The target is a heavy-metal-associated domain-containing protein from Clostridia, or possibly one domain of it: MKEPRVRVWIDARKEGYRPGRLEELVYTIPHIRDPRVWEKVYQTLGALVKEIEVLVPDTGRVKIVYDPARISPSFIDYLLQQKGIAFSRPGP

The starting binder was an antibody Fv: VH: EVQLVQSGAEVKKPGSSVKVSCKASGGIFRNSAISWVRQAPGQGLEWMGVIVLILDDINYAQKFQGRVTITADESTSTAYMELSSLRSEDTAVYYCARKPGFPRGAPSWGQGTLVTVSS VL: NFMLTQPHSVSESPGKTVTISCTRSSGSIGSDYVQWYQQRPGSAPTTVIYEDKYRASGVPDRFSGSIDSSSNSASLTISGLKTEDEADYYCQSLDRPSSEAVFGGGTKLTVL

Predicted complex (target, then binder):
């Protein structure tokens, strides 16, 4: 099982990207205890966000740390939906 | 702003194939998803499939499974949709639509490509 | 998959308010984001509302989207109607298990 990893900053430097302030989202992802769901979340987001941390496995609470200058919460939600991952979070 | 420019109209015979292109200009091509949607004359919108570029993931509508192929060429920032075994009911305008990865935003749409299938 | 049902047509006078409904046949309307697209005659669709309630860039604030869990429906509301709002409107959501987008049948808005 691959751990989530931040993409190497090489692309950011080539594109003139300057690292910004990291932000956090907290998702509720039902069934995060199921290794298949967990692996799918990591495969979906692991190269795109800074950190994925399961806070409370029983309630499905998952923290995602991301750089809003590289990826939006809207696209994170889109990717989860496209991969068939149920989730909820407080609105924007 | 990202613009999507599609290839020109095509007239095809039943049983043949068509390949429609969708070139994106602006934005980071790989940081997006490209969907294909068609519209038969006088009808509504019908989803065909999507390529999620950054994941290298492709999903097809069950109706088109086996006849549709969606690909992309990152070096030219172009997505393609190929529909094989054409029938007259495949006559439609074919659209691409792009969901940006950054910044937050709504999908943008290409201008459409009319494909006419006639004997 | 589920179906999204829209009225075939709606009409209203300039300056008034219209609401276009989009009812989901099975599963909760709130489980997957709803988009709204506008299509003027002879033109490609454009996105007016995404993720239930957010306006696309350049869309006037007289357009709004909402979700009603009790009727299992989404709504597009257009206030201060203008003749340029005359178009077909489609709702769309995602069937997460299949990853298939589902479109409503479309609503023709006439501004009289």
């Amino acid at each position: 099982m691959k751990e989530p990893r931040v993409r190497v900053w090489i692309d950011a430097r080539k594109e003139g990207y300057r690292p910004g302030r990291l932000e956090e989202l907290v998702y509720t992802i039902p069934h995060i205890r199921d290794p298949r769901v967990w692996e799918k979340v990591y495969q979906t987001l692991g190269a795109l966000v800074k950190e994925i941390e399961v806070l409370v496995p029983d309630t499905g609470r998952v923290k995602i740390v991301y750089d809003p200058a590289r990826i939006s919460p809207s696209f994170i939600d889109y990717l989860l939906q496209q991969k068939g991952i149920a989730f909820s979070r407080p609105g924007p | 702003e990202v613009q999507l420019v599609q290839s020109g109209a095509e007239v095809k015979k039943p049983g043949s194939s068509v390949k429609v292109s969708c070139k994106a200009s602006g934005g980071i091509f790989r940081n997006s998803a490209i969907s294909w949607v068609r519209q038969a004359p006088g009808q509504g919108l019908e989803w065909m499939g999507v390529i999620v570029l950054i994941l290298d993931d492709i999903n097809y509508a069950q109706k088109f499974q086996g006849r549709v192929t969606i690909t992309a060429d990152e070096s030219t920032s172009t997505a393609y949709m190929e529909l094989s075994s054409l029938r007259s009911e495949d006559t439609a305008v074919y659209y691409c639509a792009r969901k940006p990865g950054f910044p937050r935003g709504a999908p943008s749409w290409g201008q459409g490509t009319l494909v006419t299938v006639s004997s | 998959n589920f179906m999204l049902t829209q009225p075939h047509s709606v009409s209203e006078s300039p300056g008034k308010t219209v609401t276009i409904s989009c009812t989901r046949s099975s599963g909760s309307i709130g489980s997957d984001y709803v988009q709204w697209y506008q299509q003027r005659p002879g033109s490609a669709p454009t996105t007016v509302i995404y993720e239930d309630k957010y306006r696309a860039s350049g869309v006037p604030d007289r357009f709004s989207g909402s979700i009603d869990s009790s009727s299992n429906s989404a709504s597009l509301t257009i206030s201060g109607l203008k003749t340029e709002d005359e178009a077909d409107y489609y709702c769309q959501s995602l069937d997460r298990p299949s990853s298939e987008a589902v479109f409503g049948g479309g609503t023709k808005l006439t501004v009289l």

Heavy-chain (HC) and light-chain (LC) residues are numbered sequentially along each chain, and residues without a chain label belong to the target. Every structure here, and every gain, loss or lack of change, was computed rather than measured.

The site centred on a helix spanning S74 to K83 and the loops at either end. HC N31 and CDR-H3 held the preceding loop around R70 and S72, while HC K99 met the start of the helix. CDR-H2 laid aliphatic side chains against T44, L48 and L79, and HC D57 formed a salt bridge with K83. The light chain covered D77, Q81, Q82 and the following loop.

Round 1 combined HC I54K with HC R104N. The isoleucine had rested on L48, and the arginine on S74, close to the like charge of R89. Predicted affinity decreased, and the starting design remained the parent. The variant could not be placed reliably on the target, so no contacts were available to explain the loss or divide it between the mutations.

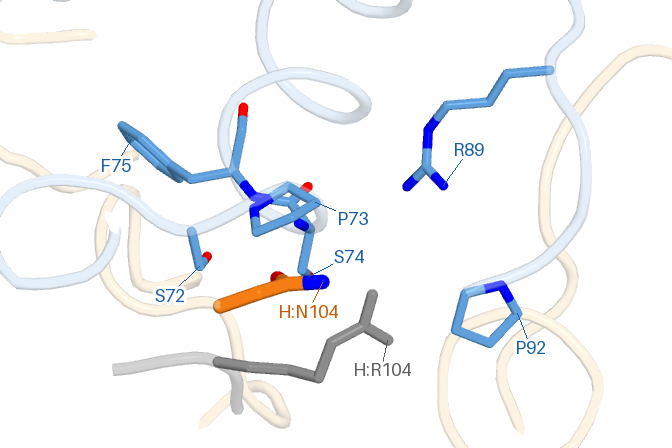
HC R104N overlaid on the parent's pose, with the old side chain gray, the new one orange and target residues, including S74, R89 and P92, blue. The close-ups each come from a single predicted structure, whose polar contacts are dashed; the text goes by what most predictions agree on, which may be fewer bonds.

Round 2 tried HC V52I in CDR-H2, where the valine only grazed L79. The variant outperformed the parent in silico and replaced it. The isoleucine now packed against Q82, so its extra carbon probably helped close a small gap between the antibody and the helix.

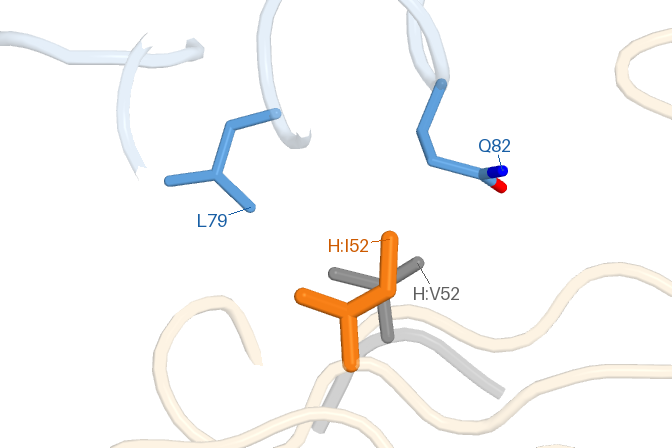
HC V52I beside target L79 and Q82.

Round 3 paired HC I54L with HC G101L. In this parent the isoleucine touched I10 and L48, and the glycine, in CDR-H3, hydrogen-bonded through its backbone to S72. The pair was predicted to be strongly deleterious and was dropped. No dependable pose emerged. Crowding at the glycine's close approach was one possible cause, but this round could not separate the two mutations.

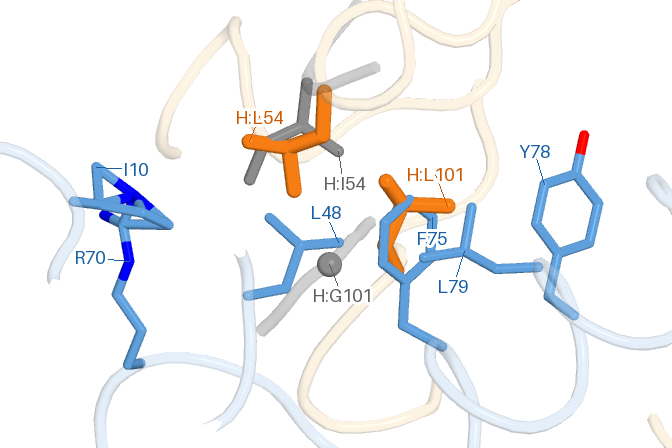
HC I54L and HC G101L overlaid on the parent's pose, near target I10, L48, R70 and F75.

In round 4, LC D32Q replaced a CDR-L1 aspartate that made only glancing contact with Q81. Predicted affinity increased, and the mutation was carried forward. The glutamine lay against Q81, presumably helped by its greater reach. Removing a negative charge from a loop that also faced D77 may have contributed.

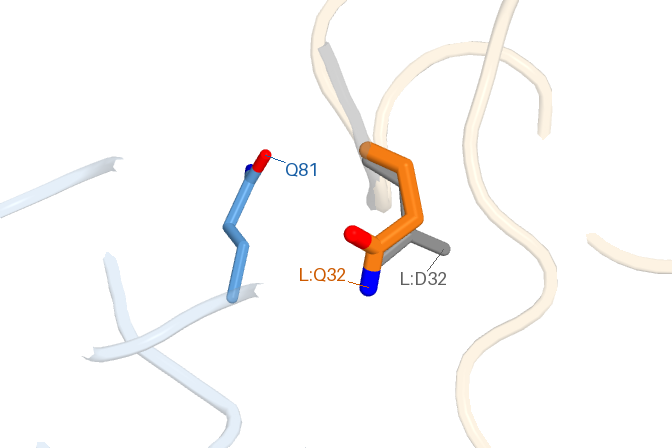
LC D32Q beside target Q81.

Round 5 made HC N31D in CDR-H1, where the asparagine hydrogen-bonded to the backbone of R70. This scored below the parent. The aspartate lost the bond and hardly reached R70. The two side chains have nearly the same shape, but only the amide can donate a hydrogen bond, which suggests that the target backbone needed a donor here.

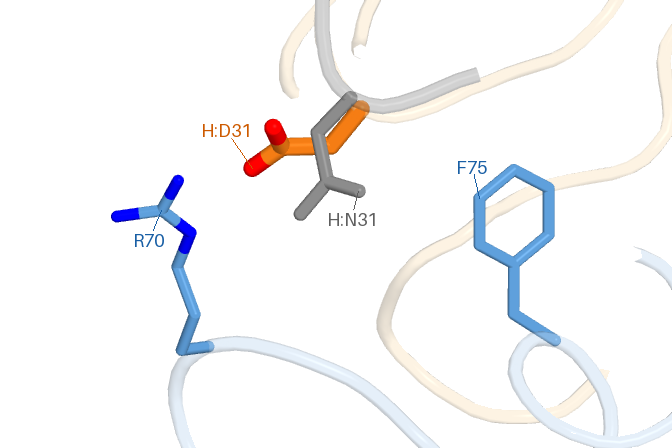
HC N31D with target R70 and F75.

Round 6 introduced LC Y33H. The tyrosine had hydrogen-bonded to D77 and lain across D77 and Q81. The change was computed to be unfavorable. Histidine still packed against both residues, and its backbone bonded to Q81, but the hydrogen bond to D77 was gone. The smaller ring probably could not put a donor where the tyrosine hydroxyl had been.

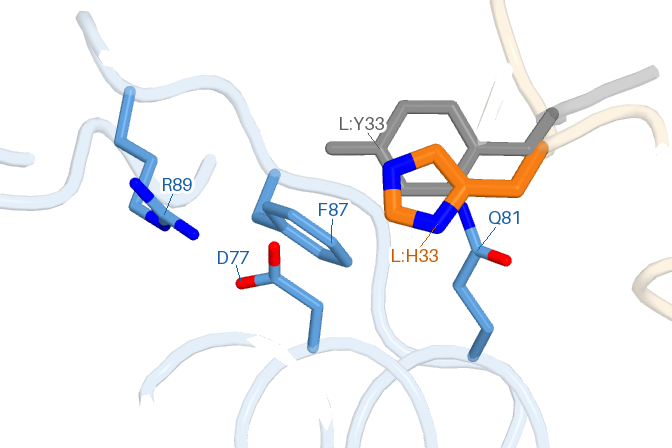
LC Y33H among target D77, Q81, F87 and R89.

Round 7 tested HC L53P, at a CDR-H2 position with no persistent target contact. It was predicted to be neutral, and the parent was retained. Proline made no lasting contact either, and although neighbouring HC I52 lost its packing against Q82, that carried no evident net cost.

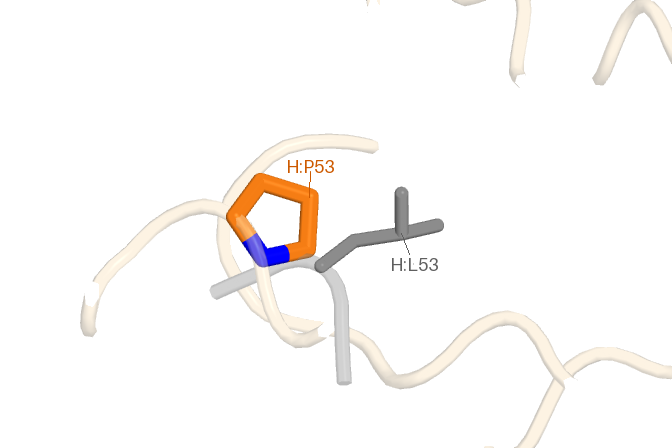
HC L53P, with no target residue near enough to be drawn.

Round 8 took HC G101L alone, again replacing the glycine whose backbone bonded to S72. Predicted affinity decreased sharply, so this mutation could by itself have accounted for round 3. The leucine kept the bonds to S72 and added packing against I71 and F75, and HC A33 also reached F75, but HC N31 lost its bond to R70. The likely reading is that making room for a side chain disturbed the fit along the target loop, at a cost the added hydrophobic contact did not repay.

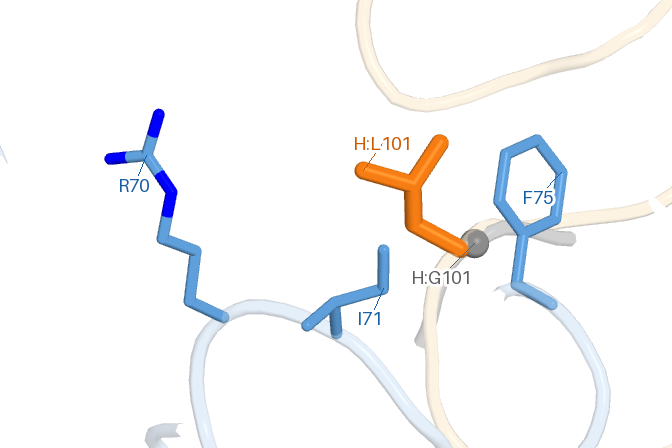
HC G101L with target R70, I71 and F75.

In round 9, LC S31Y put an aromatic ring in place of a CDR-L1 serine that just brushed Q81. The variant scored about level with the parent and was not kept. Tyrosine also only brushed Q81, so its extra bulk apparently found no target surface to cover.

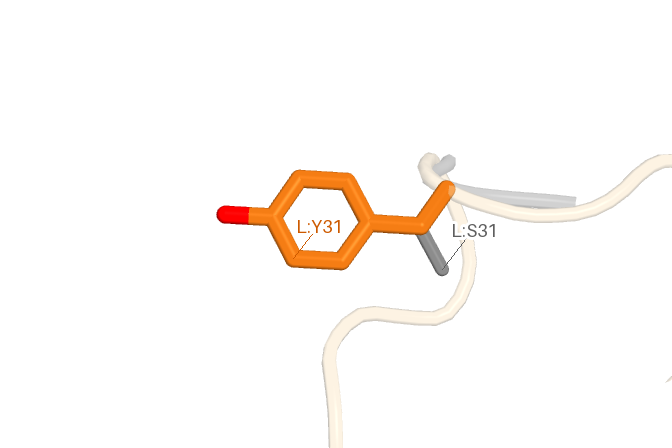
LC S31Y, with no target residue within drawing range.

Round 10 made HC K99M in CDR-H3. The lysine had hydrogen-bonded to S74 while packing against F75 and Y78. The mutation was computed to be highly unfavorable. The binder shifted, leaving methionine in faint contact with V8, and it lost the HC D57 salt bridge to K83, the HC I52 contact with Q82 and the main-chain pairing of HC G101 with S72. Methionine resembles the lysine stem but lacks its charged tip, which suggests that the tip helped hold the interface in register.

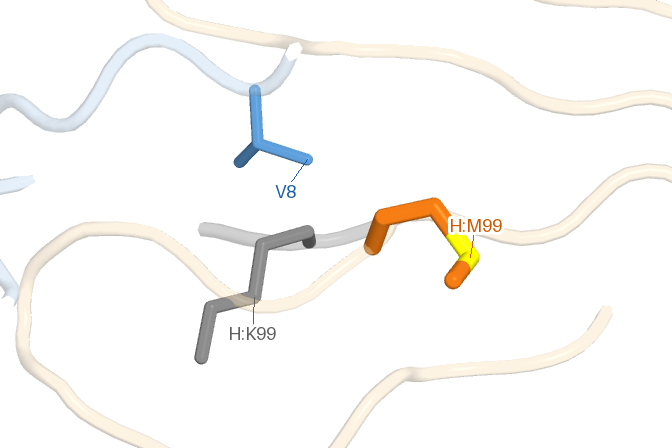
HC K99M near target V8, with the parent overlaid on the new pose.

Round 11 combined LC Q32Y with LC R96N. The glutamine had packed against Q81, and the arginine, in CDR-L3, against G84 and A86. Together they were predicted to be beneficial, and this variant became the parent. Tyrosine kept the Q81 contact, whereas asparagine had no stable partner on the target. Packing against Q82 passed from LC L94 to LC S99. A ring may cover Q81 better, or the shorter asparagine may have let CDR-L3 settle, but neither mutation was tested alone.

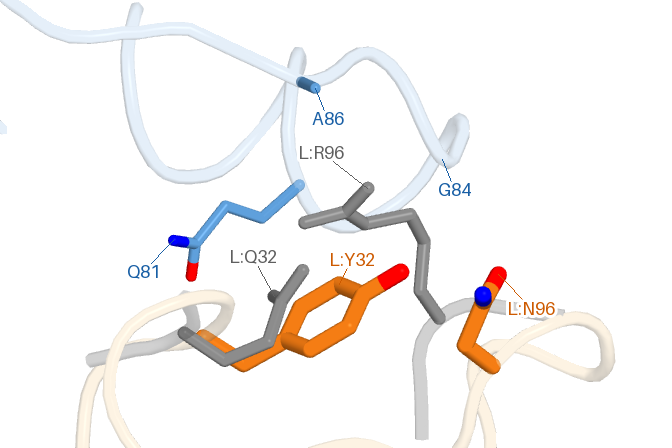
LC Q32Y and LC R96N with target Q81, G84 and A86.

Round 12 returned to the glycine bonded to S72, with HC G101P. This underperformed in silico. Proline retained backbone bonding to S72 and touched F75, but the pose moved. HC L55 gained contact with T44, while HC N31 lost its bond to R70, HC R104 came off S74 and LC S99 no longer packed against Q82. As with leucine, added bulk here seemed to displace contacts elsewhere.

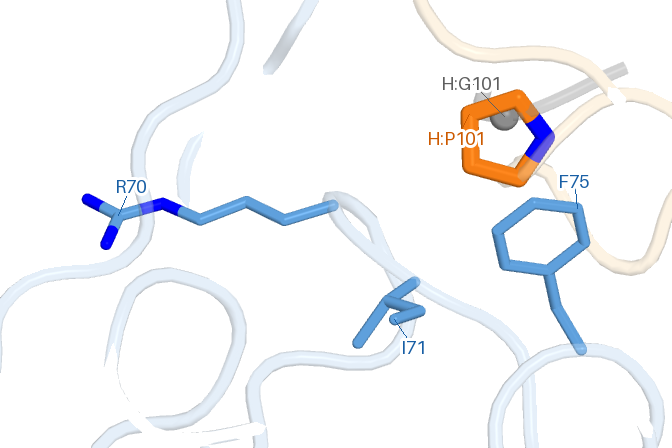
HC G101P with target R70, I71 and F75, the parent overlaid on the new pose.

Round 13 tried HC I52Q, exchanging the isoleucine that lay against Q82 for a polar residue. Predicted affinity decreased. Glutamine packed against L79 instead, and the binder shifted, bringing HC V50 onto Y78 and HC L55 onto T44 and K83. The hydrogen bonds from HC N31 to R70 and from HC G101 to S72 were lost. A branched hydrophobic side chain probably seated the helix in a way that kept the target loop within reach.

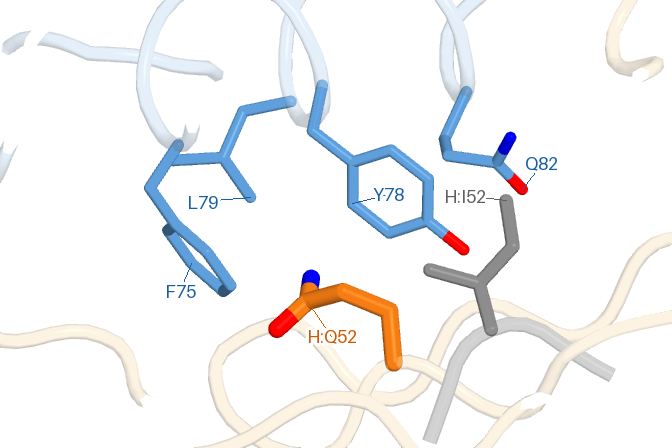
HC I52Q among target F75, Y78, L79 and Q82.

Round 14 paired HC K99V with LC S99T. The lysine had engaged S74, F75 and Y78, and the serine had packed against Q82 and bonded to its backbone. The variant scored below the parent. Threonine kept the Q82 packing, with a hydrogen bond now made by its own backbone, but valine only skimmed F75. In the shifted pose HC S35 bonded to Y78 and HC V50 touched Y78 and Q82, while the HC N31 bond to R70, an HC G101 bond to S72 and the HC R104 contact with S74 disappeared. Losing the lysine was a plausible cause, given round 10, though the threonine's share is unknown.

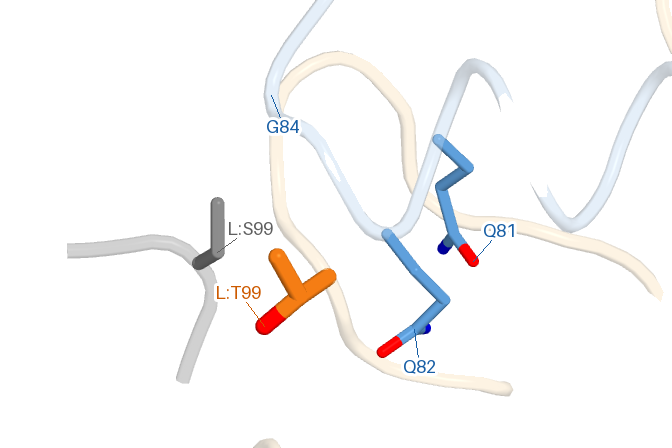
LC S99T with target Q81, Q82 and G84.

Round 15 combined HC I52E with HC K99W, replacing the isoleucine on Q82 and the lysine on S74, F75 and Y78. This underperformed the parent in silico by a wide margin. Glutamate lay against L79, and tryptophan bonded to S74 and packed against S74 and F75 but not Y78. The binder moved again, gaining contacts through HC V50 and HC L55 while loosening its hold on R70 and S72 and drawing HC R104 off S74. A charge against leucine and a bulky ring in place of a flexible lysine could each have been costly.

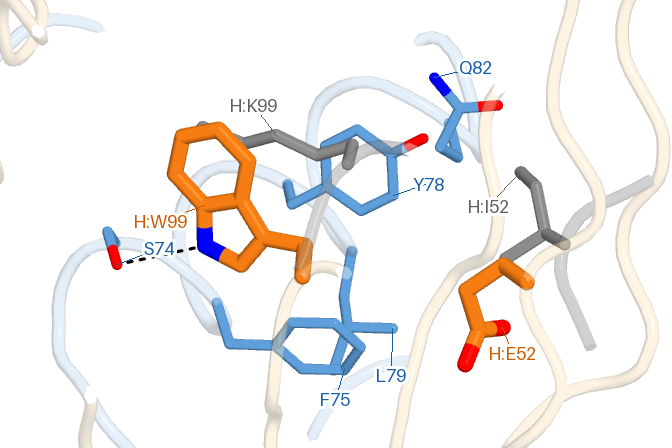
HC K99W and HC I52E among target S74, F75, Y78, L79 and Q82.

Round 16 tested HC I54K alone, at the isoleucine resting on L48. It was predicted to be deleterious. Lysine still touched L48, but the pose changed. HC S35 and HC V50 gained contacts on the helix, while HC N31 lost its bond to R70, HC G101 lost a bond to S72 and HC F102 left A69. A charged group probably suited this hydrophobic patch poorly, which may also have contributed to round 1.

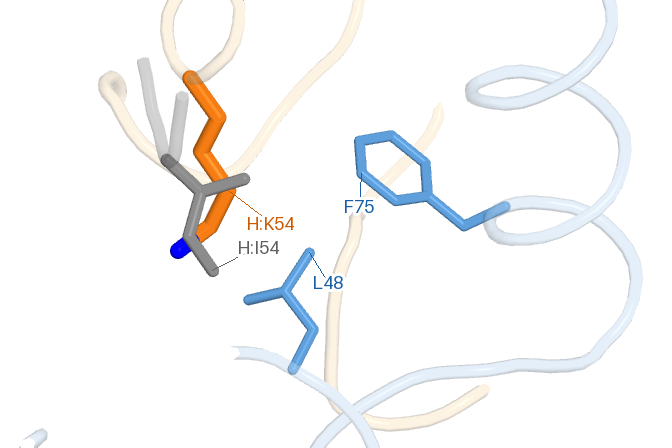
HC I54K with target L48 and F75.

The best design was the one from round 11, which scored far above the start and had a confidently predicted interface. It carried HC V52I, LC D32Y (by way of glutamine) and LC R96N: VH: EVQLVQSGAEVKKPGSSVKVSCKASGGIFRNSAISWVRQAPGQGLEWMGVIILILDDINYAQKFQGRVTITADESTSTAYMELSSLRSEDTAVYYCARKPGFPRGAPSWGQGTLVTVSS VL: NFMLTQPHSVSESPGKTVTISCTRSSGSIGSYYVQWYQQRPGSAPTTVIYEDKYRASGVPDRFSGSIDSSSNSASLTISGLKTEDEADYYCQSLDNPSSEAVFGGGTKLTVL

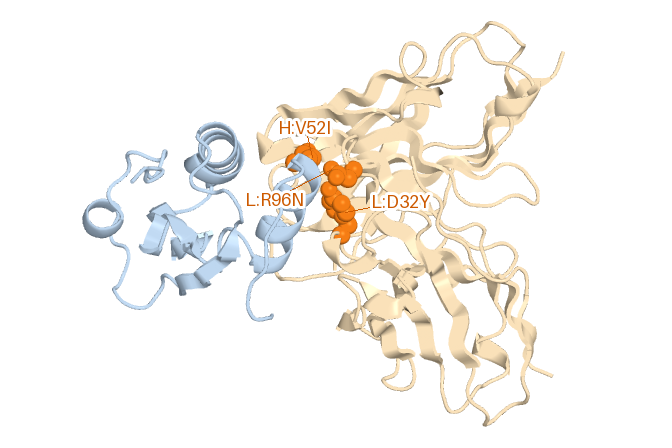
The final complex, with the target pale blue, the binder pale orange and the side chains that differ from the start as orange spheres.

Against this target, the predictions favor a binder that holds the R70 to S72 loop and the adjoining helix together. On the loop, they favor a hydrogen-bond donor such as asparagine at HC 31 and glycine at HC 101. At the start of the helix they favor lysine at HC 99, with a polar tip for S74 and an aliphatic stem for F75 and Y78. Isoleucine was the preferred residue at HC 52, against Q82, and at HC 54, against L48. In the light chain they favor tyrosine at LC 33 to reach D77, and an uncharged side chain at LC 32 long enough to cover Q81, with tyrosine there supported only together with LC R96N. The HC D57 salt bridge to K83, HC F102 on A69 and R70, and the LC E51 bond to S74 also belonged to the modelled interface, but those residues were never varied.

The predictions argue against adding bulk at HC 101, replacing HC K99, or putting polar or charged residues at HC 52 and HC 54. Extra packing was a poor guide by itself, since variants that gained it while giving up hydrogen bonds to the target loop consistently had lower predicted affinity.